The starting design was a helical minibinder of 75 residues that laid its second and third helices across a largely hydrophobic surface of its target, a proteophosphoglycan from Alteromonadaceae, or possibly one domain of it.

Target sequence: MKLEQLQTQLAAQQDKLPPVEKWDPPYCGEIDLTIKHDGSWHYMGSPIGRQPLVRLFAGVLKKEQDDYFLVTPVEKVAIRVEDVPFIITNWKSQEGKLVFTSNTGDSFIVSEEHPVLLQKDRVSGDLLPYALVRRNLYGRLHQNLFYQLVDQGKPQQQQGETHLMLQSGNYQFSLGLL

Starting binder sequence: SYQEILEEHQENPKKAKNLFQLLELVGFLQRFDSVAYSEVKENGGSDADKQEVDSYKDQMLDAVIEQFYKLLAQQ

The two are predicted to dock like this:
């Protein structure tokens, strides 16, 4: 598949997502649903083992400030997220650009529109790489993905710190401190 | 009987009218995976009985997905 075909496919995928930003439903309370640090979804303390259901509900996630919700046209319900709602689990290179895929099946080209930023993990406190998946929803790079990408990076000194820098087309980003 | 076990674990996803009720069906499906399958084996269920449990689980998954999209189409 060529890069132009991939870009068209990814744009079409984004257009099929429910338009949660256009809905302004009333708040209807909290559901005992947690997105755990490892990316698994737990309802009433038990994991949802059916990945198609996880992907289905992930389509209606909405983040408002530090709070997360599932939304429909008529209701907004709060859920808990231990760190971020997505885990970036796969990568590939397509004509010099990095393509990331999340545990819920979101794929995107790493770019200024989908940046990678170093942020503190809310659970461990470690400074880790996070990618913007869609809208204001982030995914943390899985540890295995981080180690696979290390070989693609080059050390670069910035303000007394050494960063492992990667490139996706013309976009450059830090994978972490060395 | 095996058929009685399946009937005791029946749910109707078309009754789910909000996210709370839809997630209760997801919770039912989680319990069904762990409980009903064990009950089939403990009551002498065959590989054919296992296949019937799997078929019911697939039908329920499809119905939950269909009901989810109906909720998104409200108003």
């Amino acid at each position: 598949m060529k890069l132009e075909q991939l870009q068209t496919q990814l744009a079409a995928q984004q257009d099929k997502l429910p338009p949660v930003e256009k809905w302004d439903p009333p708040y209807c309370g909290e559901i005992d649903l947690t997105i755990k640090h490892d990316g698994s979804w737990h309802y009433m303390g038990s994991p949802i083992g059916r990945q198609p259901l996880v992907r289905l509900f992930a389509g209606v996630l909405k983040k408002e400030q530090d709070d997360y919700f599932l939304v429909t046209p008529v209701e907004k319900v709060a859920i808990r997220v231990e760190d971020v709602p997505f885990i970036i689990t796969n990568w590939k290179s397509q004509e010099g650009k990095l393509v990331f895929t999340s545990n819920t099946g979101d794929s995107f080209i790493v770019s200024e529109e989908h940046p990678v930023l170093l942020q503190k993990d809310r659970v461990s406190g470690d400074l880790l790489p996070y990618a913007l998946v869609r809208r204001n929803l982030y995914g943390r790079l899985h540890q295995n993905l981080f180690y696979q990408l290390v070989d693609q990076g080059k050390p670069q000194q910035q303000q007394g710190e050494t960063h492992l820098m990667l490139q996706s087309g013309n976009y450059q980003f830090s994978l972490g401190l060395l | 009987s095996y058929q009685e076990i399946l009937e005791e674990h029946q749910e109707n996803p078309k009754k789910a009218k909000n996210l709370f009720q839809l997630l209760e069906l997801v919770g039912f499906l989680q319990r069904f995976d762990s409980v009903a399958y064990s009950e089939v084996k403990e009551n002498g269920g065959s590989d054919a009985d296992k296949q019937e449990v799997d078929s019911y689980k697939d039908q329920m998954l499809d119905a939950v997905i269909e009901q989810f999209y109906k909720l998104l189409a409200q108003q």

However plausible, the structures and binding effects described here were all computed, not measured.

From the binder's second helix, L19 lay against target L70, T72, E75 and V77, F20 covered the target loop from C28 to I31, and L23 met target I31, Y43 and F57. From the third helix, L61, V64, I65 and F68 followed the target's helical residues L53, L56, F57 and V60. At a more polar spot, binder D33 and D58 formed salt bridges with target R50.

The first variant, L19V in the second helix, was inferior to the start by the score. Valine kept the backbone hydrogen bond to target E75 and touched target F57, but gave up leucine's other packing, while binder F20 lost several contacts. The shorter, β-branched side chain probably could not span the site.

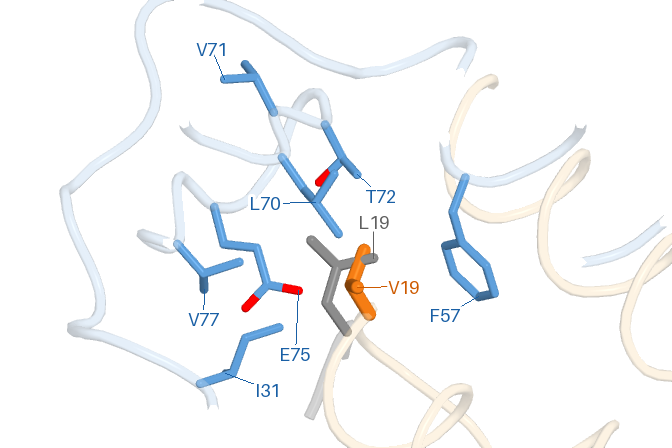
L19V beside target F57, L70, T72, E75 and V77, with the old side chain gray, the new one orange and target residues blue. In every panel, a dashed line is a polar contact in that particular model; a bond that most other predictions lack is treated as absent in the text.

One turn along the helix, L23F was predicted to improve binding. Phenylalanine retained leucine's contacts with target I31, Y43 and F57, reached target L33 and L70 as well, and made a backbone hydrogen bond to target Y43. The ring apparently filled hydrophobic space that leucine had left empty. This became the best design so far.

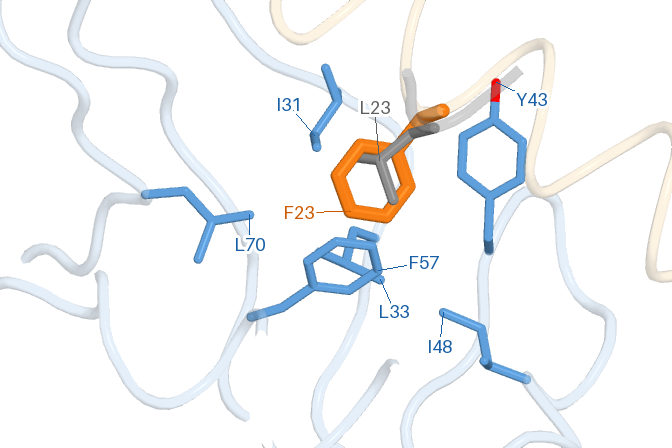
L23F among target I31, L33, Y43, F57 and L70.

With K57L in the third helix, computed binding stayed about level. Lysine had held a positive charge near target R50, whereas leucine packed against that arginine. Relieving the apparent repulsion brought no clear benefit, and the mutation was not kept.

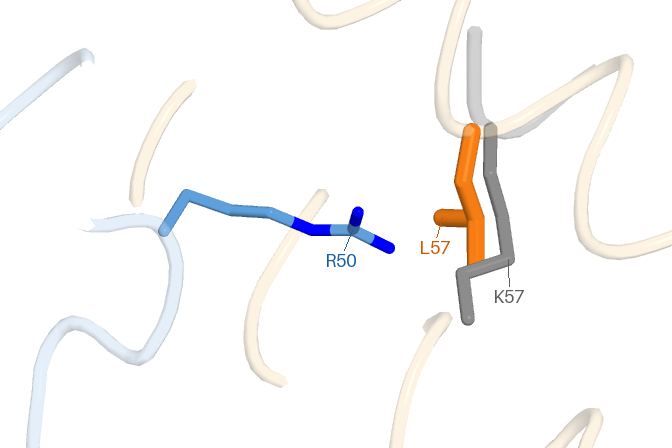
K57L next to target R50.

The pair F23K and F68I sent computed binding far down. No reliable placement of the binder emerged, so there were no new contacts to interpret. Burying a charge among the nonpolar partners of F23 would probably be costly, and isoleucine might cover target L56, F57 and V60 less well than F68 had, but the two effects could not be separated.

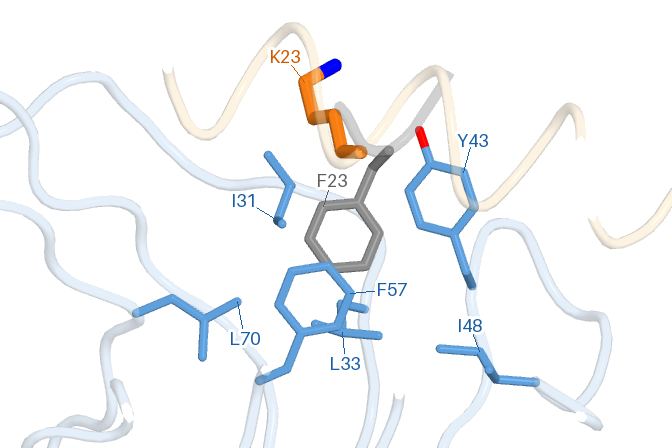
F23K with target I31, L33, Y43, F57 and L70.

A variant carrying L19K and L72S was far inferior by the score, and its position on the target was also uncertain. Binder L19 had rested on the target's strands, and L72, near the end of the third helix, on target P18, W23, V60 and T72. Charged and small polar replacements presumably made poor partners for these mostly nonpolar patches.

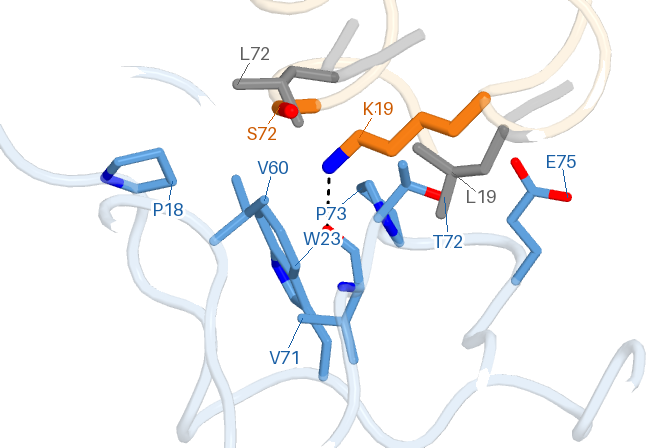
L19K and L72S with target P18, W23, V60, T72 and E75.

Together, F23D and E24S were predicted to impair binding severely. Aspartate hydrogen-bonded to target Y43 and still touched target I31, but lost the ring's contacts with target L33, F57 and L70. The binder shifted, its L22 taking over contacts from L19. Since binder E24 had only grazed target Y43 and serine found no lasting partner, the charge at position 23 was the likelier cause.

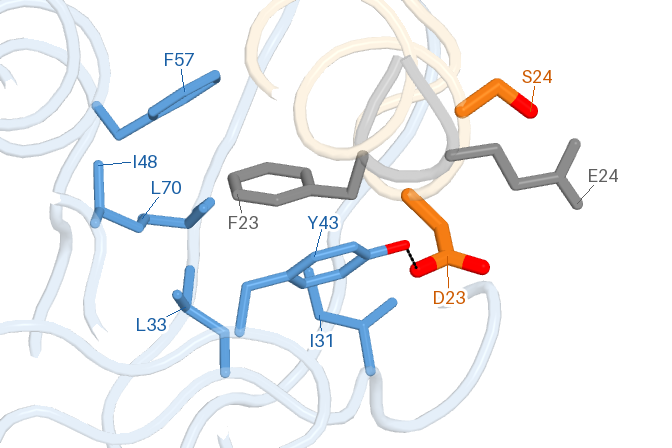
F23D and E24S near target I31, L33, Y43, F57 and L70.

Combining E24W with F68Y left the score essentially unchanged. Tryptophan, like glutamate, merely brushed target Y43. Tyrosine preserved the ring's packing against target L56, F57 and V60 and added a hydrogen bond to the backbone of target L56. The site seemed to accommodate the hydroxyl, but neither mutation was carried forward.

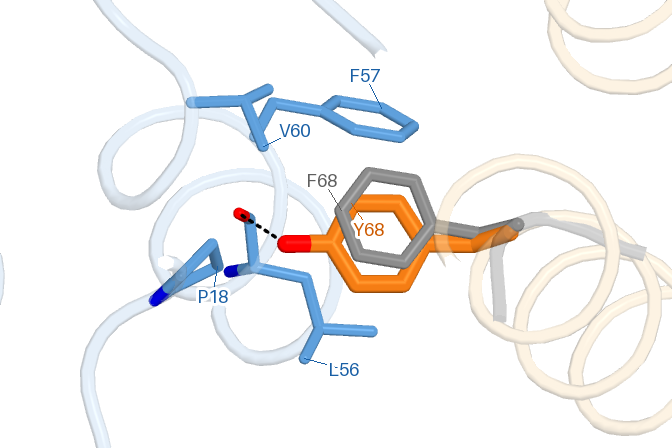
F68Y against target P18, L56, F57 and V60.

Computed binding went up with P13A and L61A. Position 13, in the first helix, had no stable target contact before or after. At position 61, leucine had touched target L53, while alanine touched both L53 and R50. Binder K57 gained packing against target R50, and binder I65 against target P52 and L53, although binder D33 lost its salt bridge. A smaller side chain may have let the third helix settle closer, and removing proline may have steadied the first. Neither was tested alone, and both entered the best design so far.

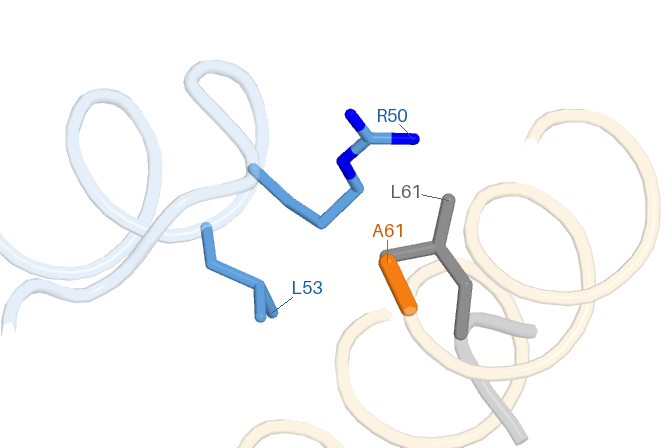
L61A beside target R50 and L53.

On that background, Q30W in the second helix was inferior by the score. Glutamine had hydrogen-bonded to the backbone of target Y43, S46 and P47 and packed against Y43. Tryptophan only leaned on target S46, and binder F23 lost its backbone hydrogen bond. The rigid indole probably fitted too poorly to compensate for what it displaced.

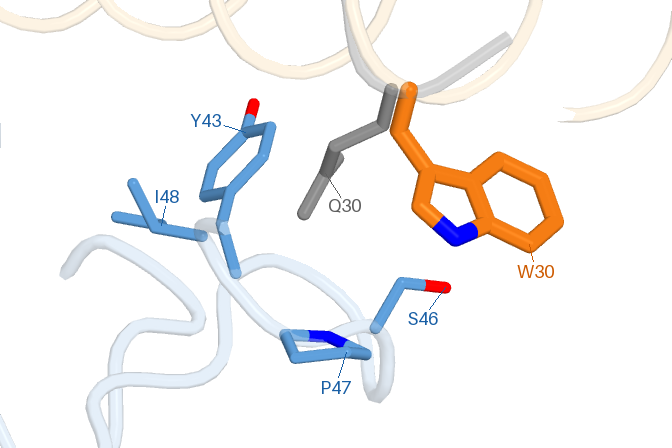
Q30W with target Y43, S46, P47 and I48.

A large fall in computed binding followed L22V with F68N. Valine maintained leucine's contact with target F57, but asparagine held only target L56, losing F57 and V60. This pointed to the missing aromatic ring, although a contribution from L22V could not be excluded.

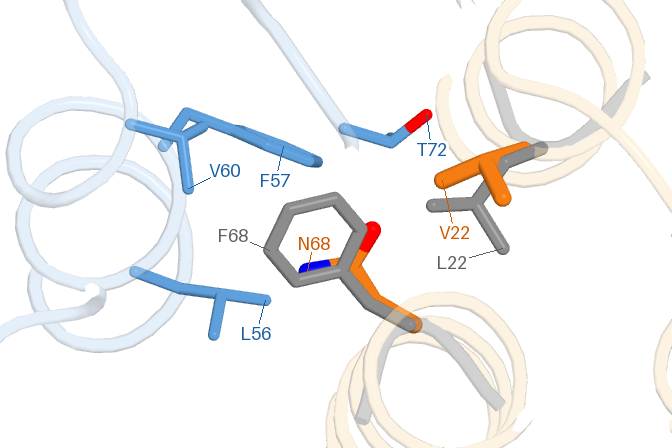
F68N and L22V near target L56, F57, V60 and T72.

The variant with D54L and Q75Y was neither superior nor inferior by the score. Binder position 54 remained at the fringe of target R50, while the terminal tyrosine added target V74 to glutamine's contact with P73. Elsewhere, packing was gained at target T72 and reduced at F57 and V60, perhaps an even trade. Both mutations were left behind.

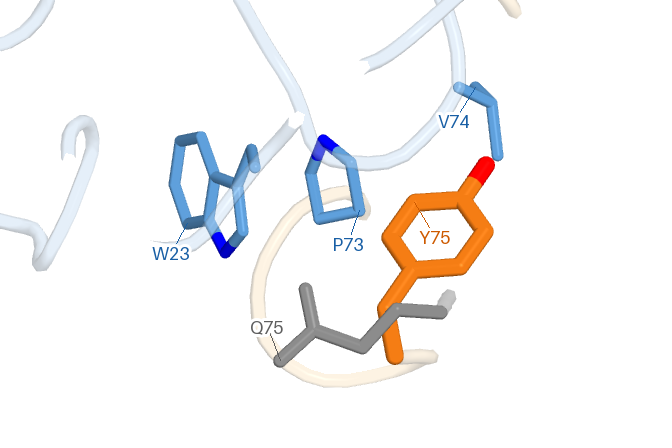
Q75Y beside target W23, P73 and V74.

K57L was tried again, now alongside binder A13 and A61, and made little difference to computed binding. Leucine kept lysine's packing against target R50 without the like charge. The salt bridge from binder D33 returned, but the backbone hydrogen bond from binder F23 disappeared. The best design so far retained its lysine.

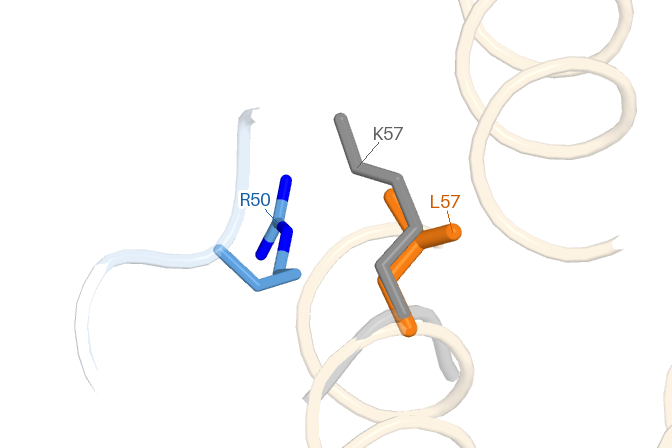
K57L and target R50.

F20M with L29W, both in the second helix, was predicted to impair binding. Phenylalanine had covered target C28, G29, E30, I31 and V77, of which methionine reached only I31. Tryptophan, replacing a marginal leucine, lay against target G49 and R50, while binder K57 and A61 lost their packing on that arginine. Either uncovering the loop or crowding the arginine could have been responsible.

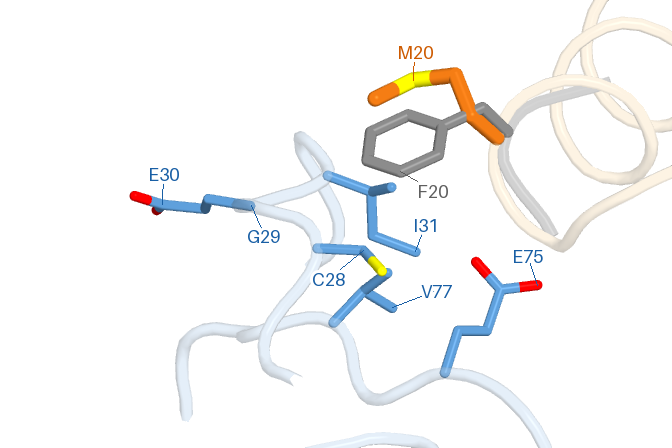
F20M with target C28, G29, E30, I31 and V77.

The combination of L29I and K57L was superior by the score. Isoleucine, like leucine before it, only skimmed target R50 and L53, and L57 again packed against the arginine without repelling it. Farther away, binder L19 gained contact with target F57 as binder L22 and V26 lost it. Because K57L alone had been neutral, the gain seemed to require L29I, by itself or in combination, though the contacts did not show why. Both mutations joined the best design so far.

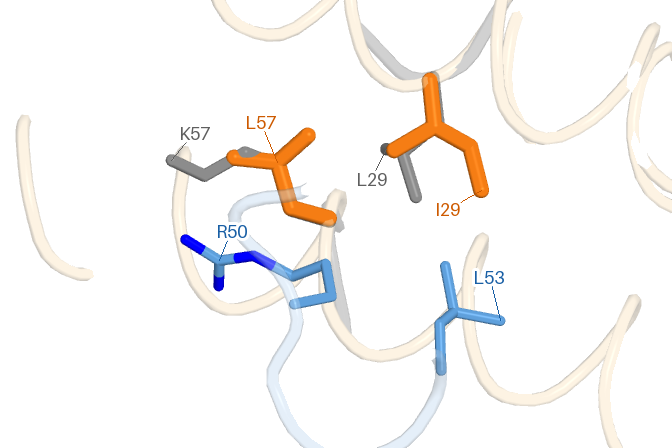
K57L and L29I around target R50 and L53.

Computed binding dropped when F20K and L57W were introduced. Lysine kept only target I31, leaving C28, G29 and V77 without the ring's cover, while tryptophan packed against target R50 as leucine had. The resemblance to the F20M variant suggested that this loop favored a broad, flat partner, although position 20 was never changed alone.

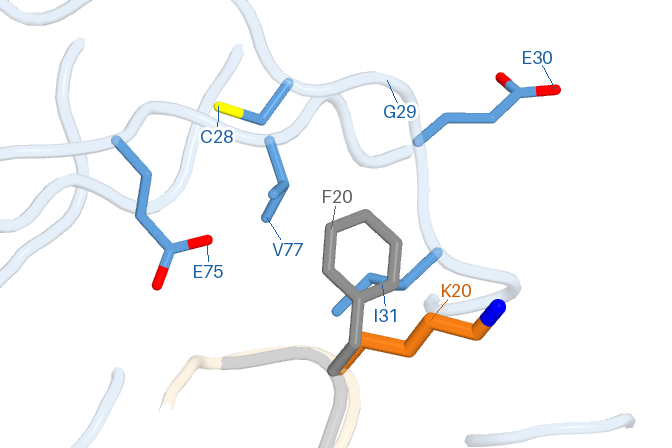
F20K beside target C28, G29, I31 and V77.

E39Y with L57A scored about the same as the best design so far and was not adopted. Neither residue at position 39, in the second helix, engaged the target consistently. Alanine still touched target R50, and binder D33 formed a salt bridge to it, so a large side chain at position 57 appeared unnecessary.

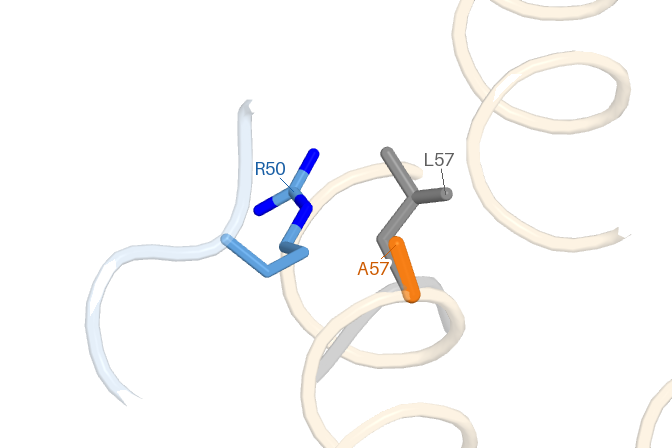
L57A next to target R50.

No appreciable change in binding was predicted for Q30M. Methionine gave up glutamine's hydrogen bonds to the target backbone but packed against target Y43, S46 and I48. Unlike tryptophan, this slender, flexible side chain could apparently substitute nonpolar contact for polar bonds. Glutamine stayed in place.

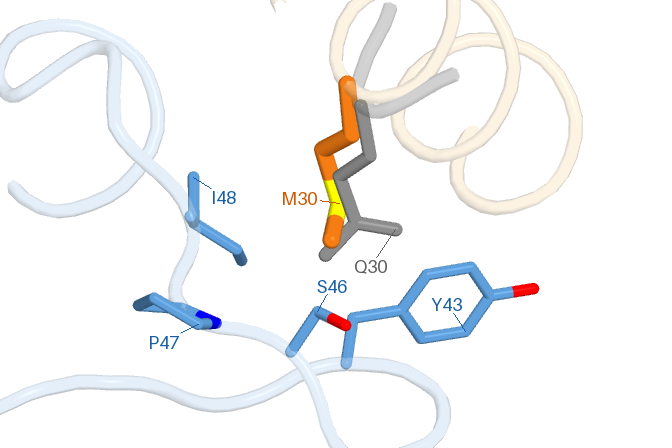
Q30M among target Y43, S46, P47 and I48.

The score also held steady with Q21E and D54E, and neither was kept. Binder position 21 had no persistent partner in either form, and glutamate at position 54 reproduced the salt bridge that aspartate by then made with target R50. That pairing seemed to tolerate either length of acid.

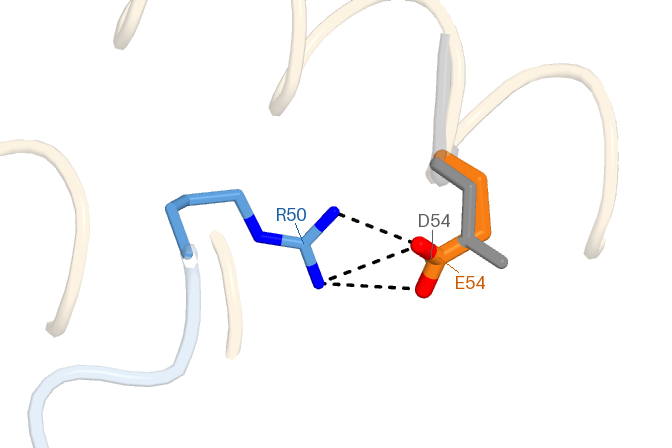
D54E with target R50.

The best design overall carried P13A, L23F, L29I, K57L and L61A. It was far superior to the start by the score, and its interface was predicted with confidence.

Final binder sequence: SYQEILEEHQENAKKAKNLFQLFELVGFIQRFDSVAYSEVKENGGSDADKQEVDSYLDQMADAVIEQFYKLLAQQ

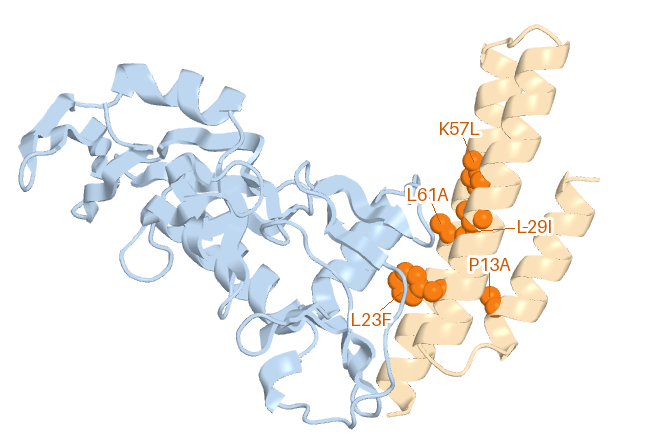
The whole final complex, with the target pale blue, the binder pale orange and the side chains that differ from the start as orange spheres.

The predictions favored a binder that covered this target's nonpolar surface with well-fitted hydrophobic side chains from two helices. On the second helix, that meant leucine at 19 against the target's strands, phenylalanine at 20 over the target loop from C28 to I31, and, on the clearest evidence, phenylalanine at 23 among target I31, L33, Y43, F57 and L70. On the third, where the evidence came from paired mutations, they favored an aromatic ring at 68 against target L56, F57 and V60, leucine at 72, and a small residue at 61 near target R50 and L53.

The margins allowed more freedom. Binder position 30 accepted glutamine or methionine, while target R50 was met by acids at 54 and 58 and by leucine or alanine at 57, with isoleucine at 29 nearby. The predictions disfavored variants that put charged or small polar residues at the main hydrophobic positions, shortened L19, removed the ring at 20, or placed tryptophan at 29 or 30.